Engineer: The target is acylphosphatase from Schizophora flies: MSTILHCDFEVFGIVQGVSFRMFTEKQANKLGVRGWCMNTRDDTVKGEIQGPPEAFNQMKIWLEKTGSPTSRIDKAIFGQIKEIESFTFDNFSIRY

The starting binder is a nanobody: EVQVVESGGGLVQPGGSLRLSCAASGFSSGFSISIMAWYRQAPGNQHERVAIILDDGSAFYRDSVKGRFTISRDNAKNTGYLQMNSLKSEDTAVYYCATTLVSTDGYGGYKRYWGQGTQVTVSS

Structure prediction before any mutation:
């Protein structure tokens, strides 16, 4: 039984104009996490992440504590973590 | 070195309860426990995951144990637990704890460590 975890996220702080989405995509690809991220009109970055539990949780920690080199993460909010049968995204993409 | 040690197995009648413990030790402060999971294997069968718990307390269960088993963890003690209620003969197996360590900065990889297993026997 393969487990894929899924949640929404939103990251607050200095996270726009600091290559945050590009580094999020890079980290997701490194871990095998799929989903998407985008800038919001409220100066945040939001998206969805999916992956096996280990990769999923490592990606979650990165979004909470690390981010891109010049970003400042004040807070990350994650939606309810759900178990899904399989990936529903083909890759990790940046949305505009 | 990193050690994962299970305890709490034993013999129990159908309908009984057991509480398994999983203690992890031997890792540096640059790592934390991301995931604790319980697997089981009965003779002649493959390993199956019974329950998994994330560092934030989110837990997920195999359908056959939902409502009867509860996974929990005490992050301060680096210890996880599996409370097993309403035990059935089908639950007879060796139970293994799997503990996944991750770097606390988010850039390191992760590594899973296994305990030696603890026998659970449910017999009438």
């Amino acid at each position: 039984m393969s487990t894929i975890l899924h949640c929404d996220f939103e990251v607050f702080g200095i996270v726009q104009g600091v290559s945050f989405r590009m580094f999020t995509e890079k980290q997701a690809n490194k871990l095998g996490v799929r989903g998407w991220c985008m800038n919001t009109r409220d100066d945040t970055v939001k998206g969805e992440i999916q992956g096996p539990p280990e990769a999923f949780n490592q990606m979650k920690i990165w979004l909470e504590k690390t981010g891109s080199p010049t970003s400042r993460i004040d807070k990350a909010i994650f939606g309810q973590i759900k178990e899904i049968e399989s990936f529903t995204f083909d890759n990790f993409s940046i949305r505009y | 070195e990193v050690q994962v040690v299970e305890s709490g197995g034993g013999l129990v009648q159908p309908g009984g309860s057991l509480r398994l413990s999983c203690a992890a030790s031997g890792f540096s402060s640059g790592f934390s426990i991301s995931i604790m999971a319980w697997y089981r294997q009965a003779p002649g069968n493959q390993h199956e995951r019974v329950a998994i718990i994330l560092d934030d307390g989110s837990a997920f269960y195999r359908d056959s144990v939902k409502g009867r088993f509860t996974i929990s963890r005490d992050n301060a003690k680096n210890t996880g637990y599996l409370q097993m209620n309403s035990l059935k003969s089908e639950d007879t197996a060796v139970y293994y704890c799997a503990t996944t360590l991750v770097s606390t900065d988010g850039y390191g990889g992760y590594k899973r460590y296994w305990g030696q297993g603890t026998q659970v026997t449910v017999s009438s």

How does it sit, numbering each chain sequentially rather than by an antibody scheme?

Analyst: Every structure and change in binding here is a prediction, with nothing measured. The binder's CDR1 and CDR3 loops lie along a target helix. Binder Ser34 and Asp55 hydrogen-bond to target Asn57, while binder Ile35, Thr100, Tyr110 and Arg112 surround target Glu54. In CDR2, Leu54 and Phe60 rest against Leu5 on a target strand.

Engineer: What do Ser103His and Tyr110Arg do together in CDR3?

Analyst: Computed binding goes down sharply. Ser103 only grazes target Gln58, whereas Tyr110 lies against target Glu54. The mutant has no reliable pose, so neither mutation can be singled out.

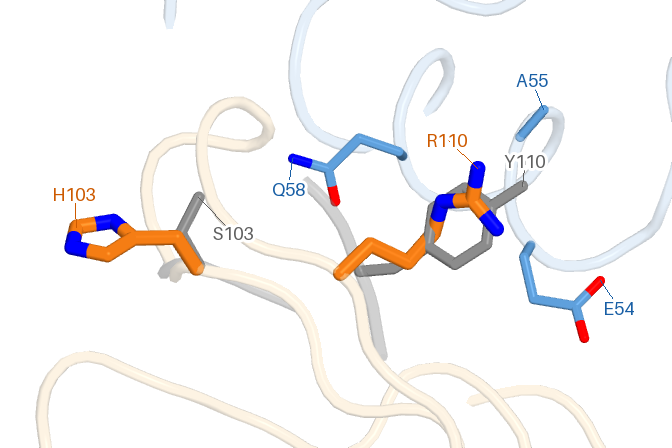
Tyr110Arg and Ser103His overlaid on the reference pose, with old side chains gray, new ones orange, and target Glu54, Ala55 and Gln58 blue. Here and below, any dashes link polar atoms that lie close in one sampled model; a bond that most other predictions lack is treated as absent in the text.

Engineer: And Ile35Val in CDR1 with Tyr110Phe?

Analyst: Predicted binding falls steeply, and no convincing placement emerges. Both original residues touch target Glu54, with Ile35 also covering target Pro53. One mutation removes a methyl group and the other a hydroxyl, and this pair cannot separate their effects.

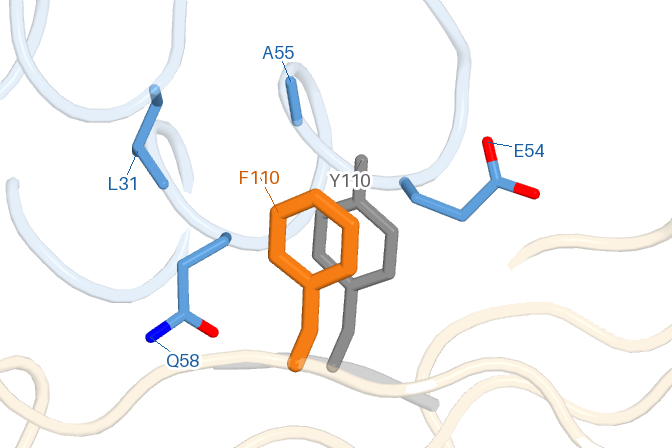
Tyr110Phe beside target Leu31, Glu54, Ala55 and Gln58.

Engineer: What about Leu54Ile in CDR2?

Analyst: Computed binding goes far down, and the pose becomes uncertain. Isoleucine is similarly hydrophobic but branches nearer the backbone, which suggests that leucine's fit against target Leu5 depends on shape.

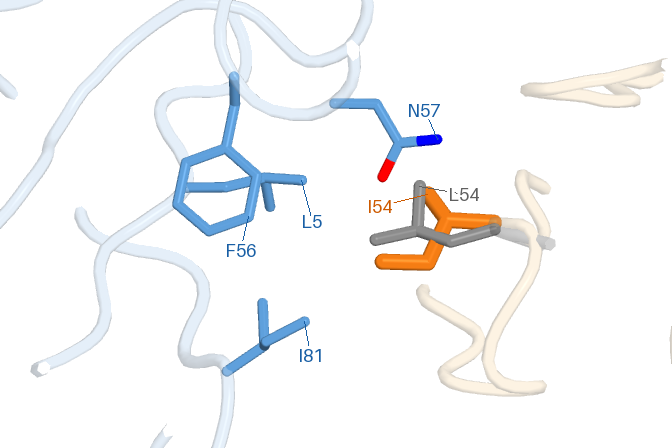
Leu54Ile with target Leu5, Phe56, Asn57 and Ile81.

Engineer: How does Ile35Tyr fare?

Analyst: There is a large drop in predicted binding, with no dependable pose. Isoleucine nestles against target Pro53 and Glu54, where an aromatic ring may not have room.

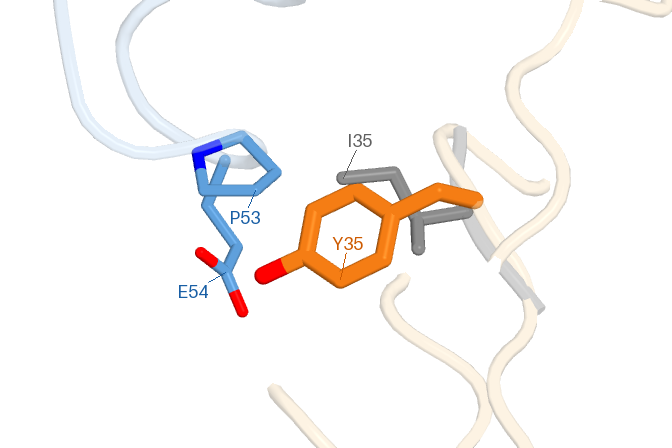
Ile35Tyr overlaid on the reference pose near target Pro53 and Glu54.

Engineer: And Phe60Ala in CDR2?

Analyst: Computed binding drops heavily, leaving the placement unclear. The ring spans target Leu5, Ile81, Lys82 and Glu83, and a lone methyl probably cannot replace so broad a contact.

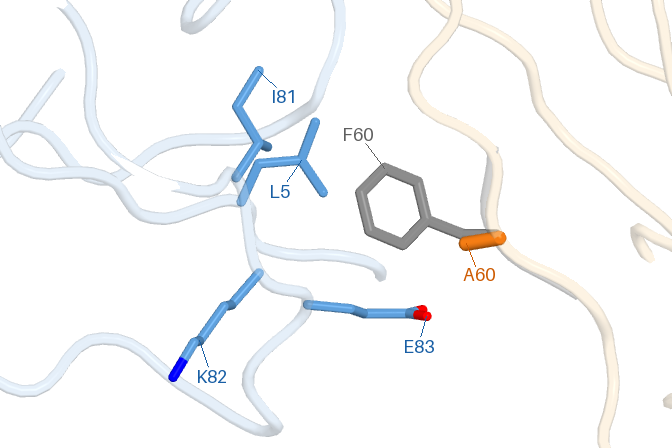
Phe60Ala overlaid on the reference pose by target Leu5, Ile81, Lys82 and Glu83.

Engineer: What about Leu54Trp with Asp105His in CDR3?

Analyst: Predicted binding goes down a long way. In the reference, Leu54 meets target Leu5, and Asp105 has a backbone hydrogen bond with target Thr66. Tryptophan might crowd its site, but with two mutations and no trustworthy pose, the cause stays open.

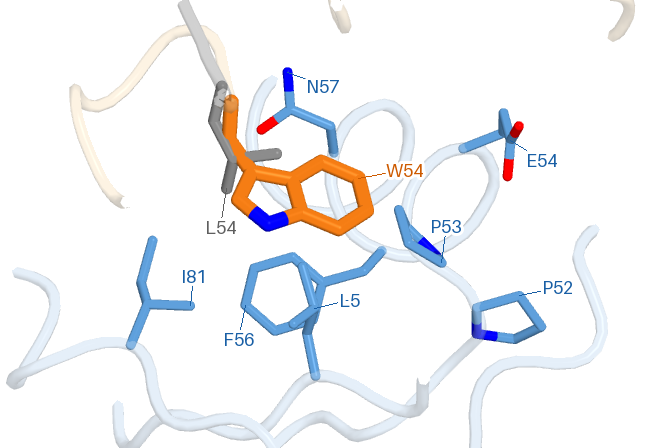
Leu54Trp overlaid on the reference pose near target Leu5, Pro53, Phe56 and Asn57.

Engineer: What does Thr100Ile do in CDR3?

Analyst: It sends computed binding sharply down, with no settled pose. Threonine sits against target Glu54, and a larger side chain without a hydroxyl may suit that charged neighbor poorly.

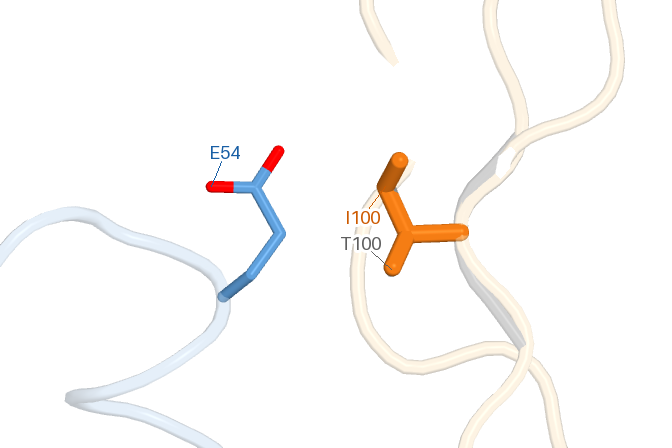
Thr100Ile overlaid on the reference pose beside target Glu54.

Engineer: And Thr104Val, further along that loop?

Analyst: Computed binding holds about level, so the starting design remains the reference. Threonine only brushes target Lys65, and the similarly sized valine makes no lasting contact. Binder Gly106 loses its backbone hydrogen bond to target Gln58, apparently at little cost.

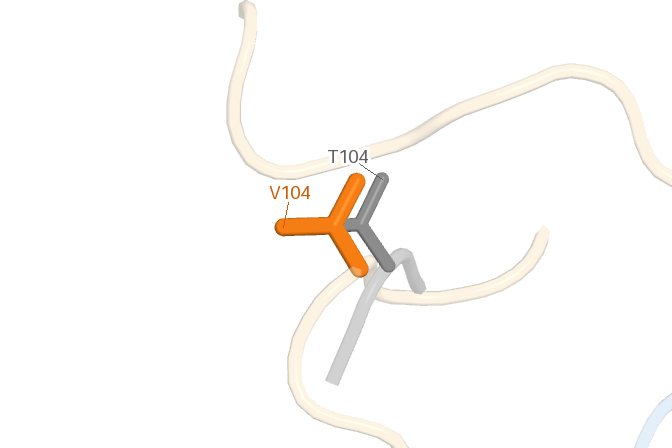
Thr104Val, with no target residue close enough to draw.

Engineer: What about Ser103Arg next door?

Analyst: Computed binding goes up, and this mutant becomes the reference. Serine's faint contact with target Gln58 gives way to a faint one with target Ile61, and binder Tyr107 loses a hydrogen bond to the backbone of target Gly67. These contacts do not explain the gain.

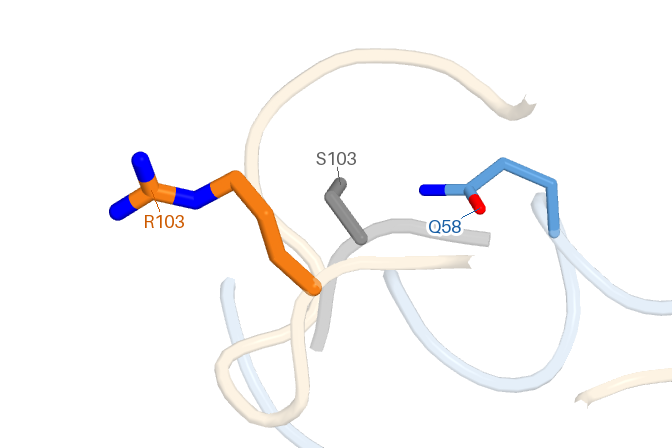
Ser103Arg near target Gln58.

Engineer: And Arg112Lys, also in CDR3?

Analyst: Predicted binding rises, so Lys112 joins Arg103 in the reference. Both arginine and lysine form a salt bridge with target Glu54. Lysine's smaller charged tip may fit more comfortably, though the contact itself is of the same kind.

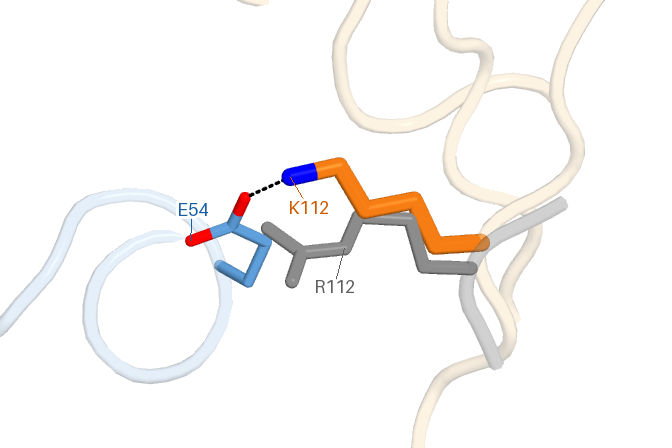
Arg112Lys beside target Glu54.

Engineer: What happens with Asp105Arg?

Analyst: Computed binding goes down. The backbone hydrogen bond to target Thr66 dwindles to a glancing touch. Binder Gly106 also loses its backbone bond to target Gln58, and binder Tyr107 comes off target Thr66. The longer, oppositely charged side chain seems to shift the loop.

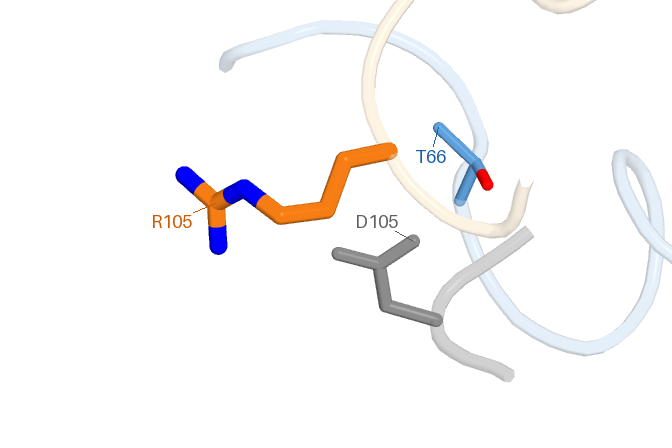
Asp105Arg near target Thr66, with the old binder overlaid on the new pose.

Engineer: How about Ser32Met in CDR1 with Gly109Ser in CDR3?

Analyst: Computed binding climbs substantially, and both enter the reference. Ser32 has no stable contact, but methionine reaches target Ile61, a natural hydrophobic partner. Position 109 skims target Gln58 either way.

Elsewhere, binder Gly106 and Tyr107 gain contacts with target Gln27, while binder Val102 loses its packing against target Ile61 and Gly106 loses a backbone bond to target Thr66. Binder Asp55 also ends up near target Glu64, another negative charge. Methionine is a plausible source of the gain, but neither mutation appears alone.

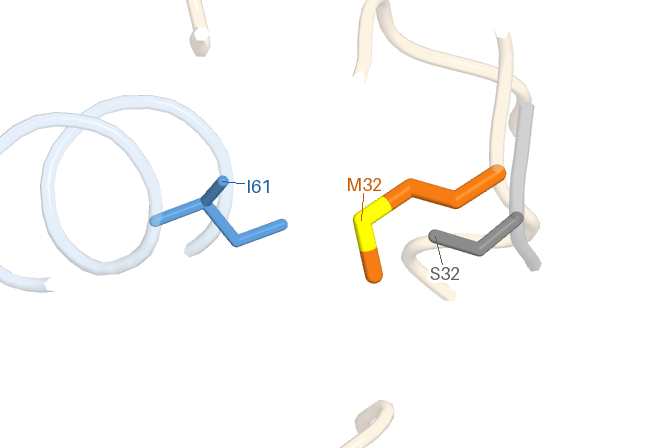
Ser32Met beside target Ile61.

Engineer: What does Ile35Tyr do on this reference?

Analyst: Predicted binding again plunges, with no credible pose. Isoleucine now contacts target Asn57 as well as Pro53 and Glu54, and the site still appears too tight for tyrosine.

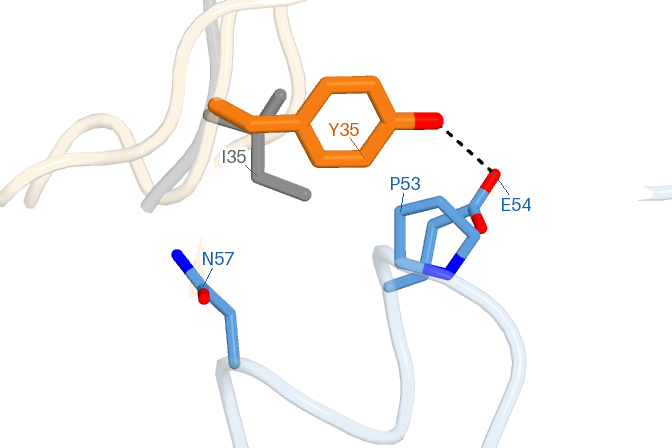
Ile35Tyr with target Pro53, Glu54 and Asn57.

Engineer: And Leu54Ile with Arg103Phe?

Analyst: Computed binding goes down markedly. Position 54 keeps target Asn57 but loses target Leu5, and binder Ile35 comes away from that asparagine. Position 103 hardly reaches target Ile61 with either side chain. Given its earlier effect alone, Leu54Ile is the likelier cause.

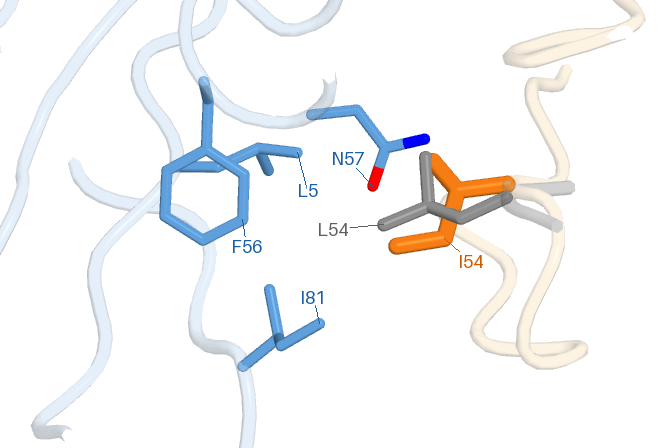
Leu54Ile among target Leu5, Phe56, Asn57 and Ile81.

Engineer: What about Ser34Leu in CDR1?

Analyst: The result is a steep fall in predicted binding. Leucine keeps the backbone hydrogen bond to target Asn57 and presses against target Glu54, Asn57 and Gln58, but serine's side-chain hydrogen bond is gone. Added packing apparently cannot replace a small polar group here.

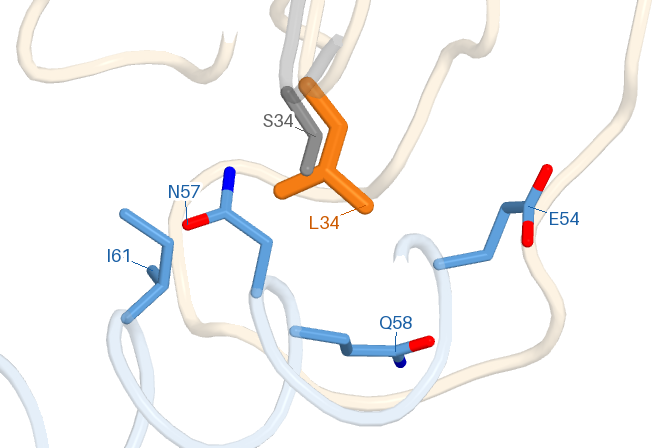
Ser34Leu with target Glu54, Asn57, Gln58 and Ile61.

Engineer: And Val102Thr with Tyr107Ala, both in CDR3?

Analyst: Computed binding declines. Tyrosine lies against target Gln27, Trp62 and Thr66 and hydrogen-bonds to that tryptophan, whereas alanine merely grazes target Gln58. Valine's packing against Gln58 also loosens with threonine. Binder Tyr110 gains a backbone bond to Gln58, and binder Asp55 is no longer close to target Glu64, but the lost packing from the pair probably outweighs that.

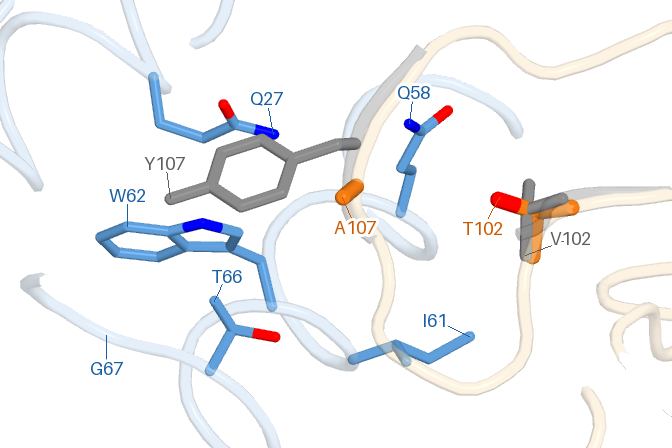
Tyr107Ala and Val102Thr near target Gln27, Gln58, Ile61, Trp62 and Thr66.

Engineer: What does Tyr110Phe do alone?

Analyst: Predicted binding is essentially unchanged, and the reference keeps tyrosine. Either ring rests against target Glu54, so the hydroxyl looks dispensable. That casts suspicion on Ile35Val in the earlier pair, although the background differs.

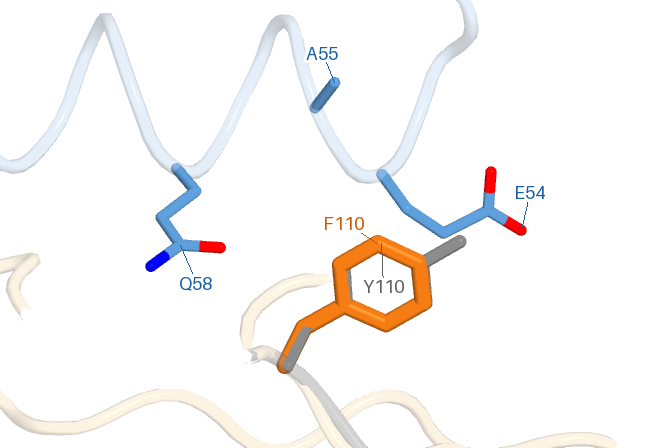
Tyr110Phe beside target Glu54, Ala55 and Gln58.

Engineer: How about Leu54Gln with Tyr61Phe in CDR2?

Analyst: Computed binding goes far down, and the complex cannot be placed reliably. Leu54 contacts target Leu5 and Asn57, while Tyr61 scarcely meets target Glu83. Polar glutamine at a hydrophobic contact is the more likely problem, though it is not isolated.

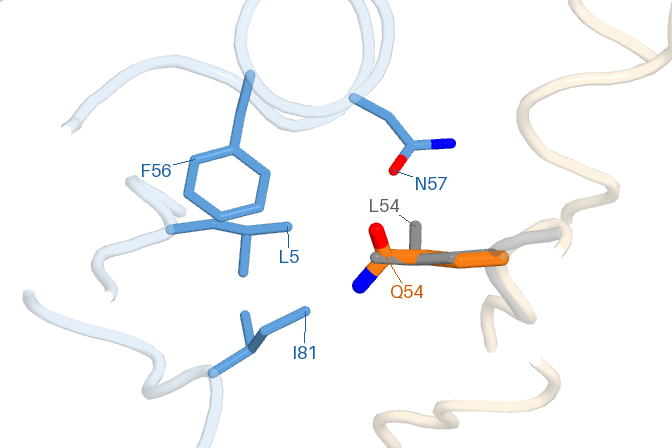
Leu54Gln overlaid on the reference pose by target Leu5, Phe56, Asn57 and Ile81.

Engineer: And Ser58Thr in CDR2?

Analyst: Computed binding stays about the same, so serine remains. Threonine, with its extra methyl, turns a light touch on target Ile81 into packing, and binder Phe60 gains contact with target Lys82, without evident benefit.

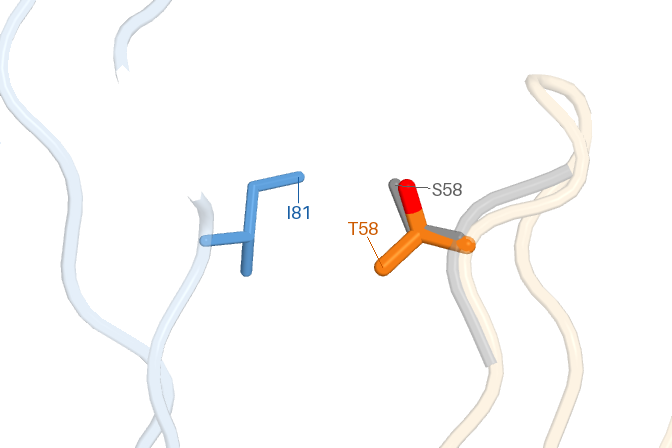
Ser58Thr beside target Ile81.

Engineer: Which design comes out best overall?

Analyst: The one carrying Ser32Met, Ser103Arg, Gly109Ser and Arg112Lys, with a confidently modelled interface and predicted binding far above the start: EVQVVESGGGLVQPGGSLRLSCAASGFSSGFMISIMAWYRQAPGNQHERVAIILDDGSAFYRDSVKGRFTISRDNAKNTGYLQMNSLKSEDTAVYYCATTLVRTDGYGSYKKYWGQGTQVTVSS

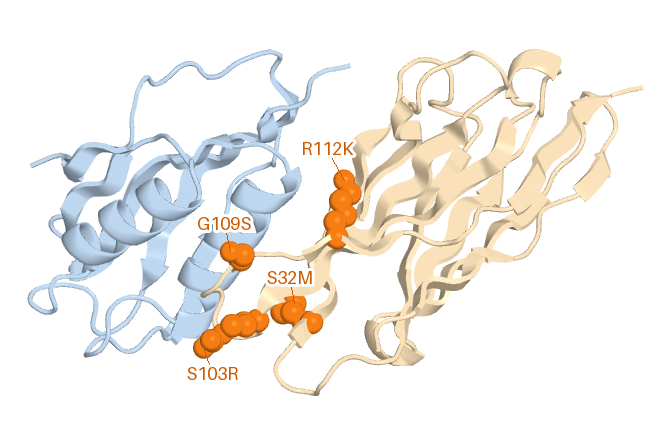
The final complex, with the target pale blue, the binder pale orange and the changed side chains as orange spheres.

Engineer: So what does this target want from a binder?

Analyst: The predictions favor a close fit along its helix. Around target Pro53 and Glu54, they favor isoleucine at binder position 35, threonine at 100, an aromatic ring at 110 and lysine at 112. Target Asn57 suits the binder's small, hydrogen-bonding Ser34, and the patch around target Leu5 suits hydrophobic Leu54 and Phe60. Binder Met32 against target Ile61 is favored together with Ser109, as is Arg103, for unclear reasons. Keeping Val102, Asp105 and Tyr107 appears to preserve CDR3's fit.

They argue against extra bulk at binder positions 34, 35 and 100, altered branching at 54, removing the ring at 60 and arginine at 105. Conservative changes at the edge, at 58 and 104, leave computed binding about where it is.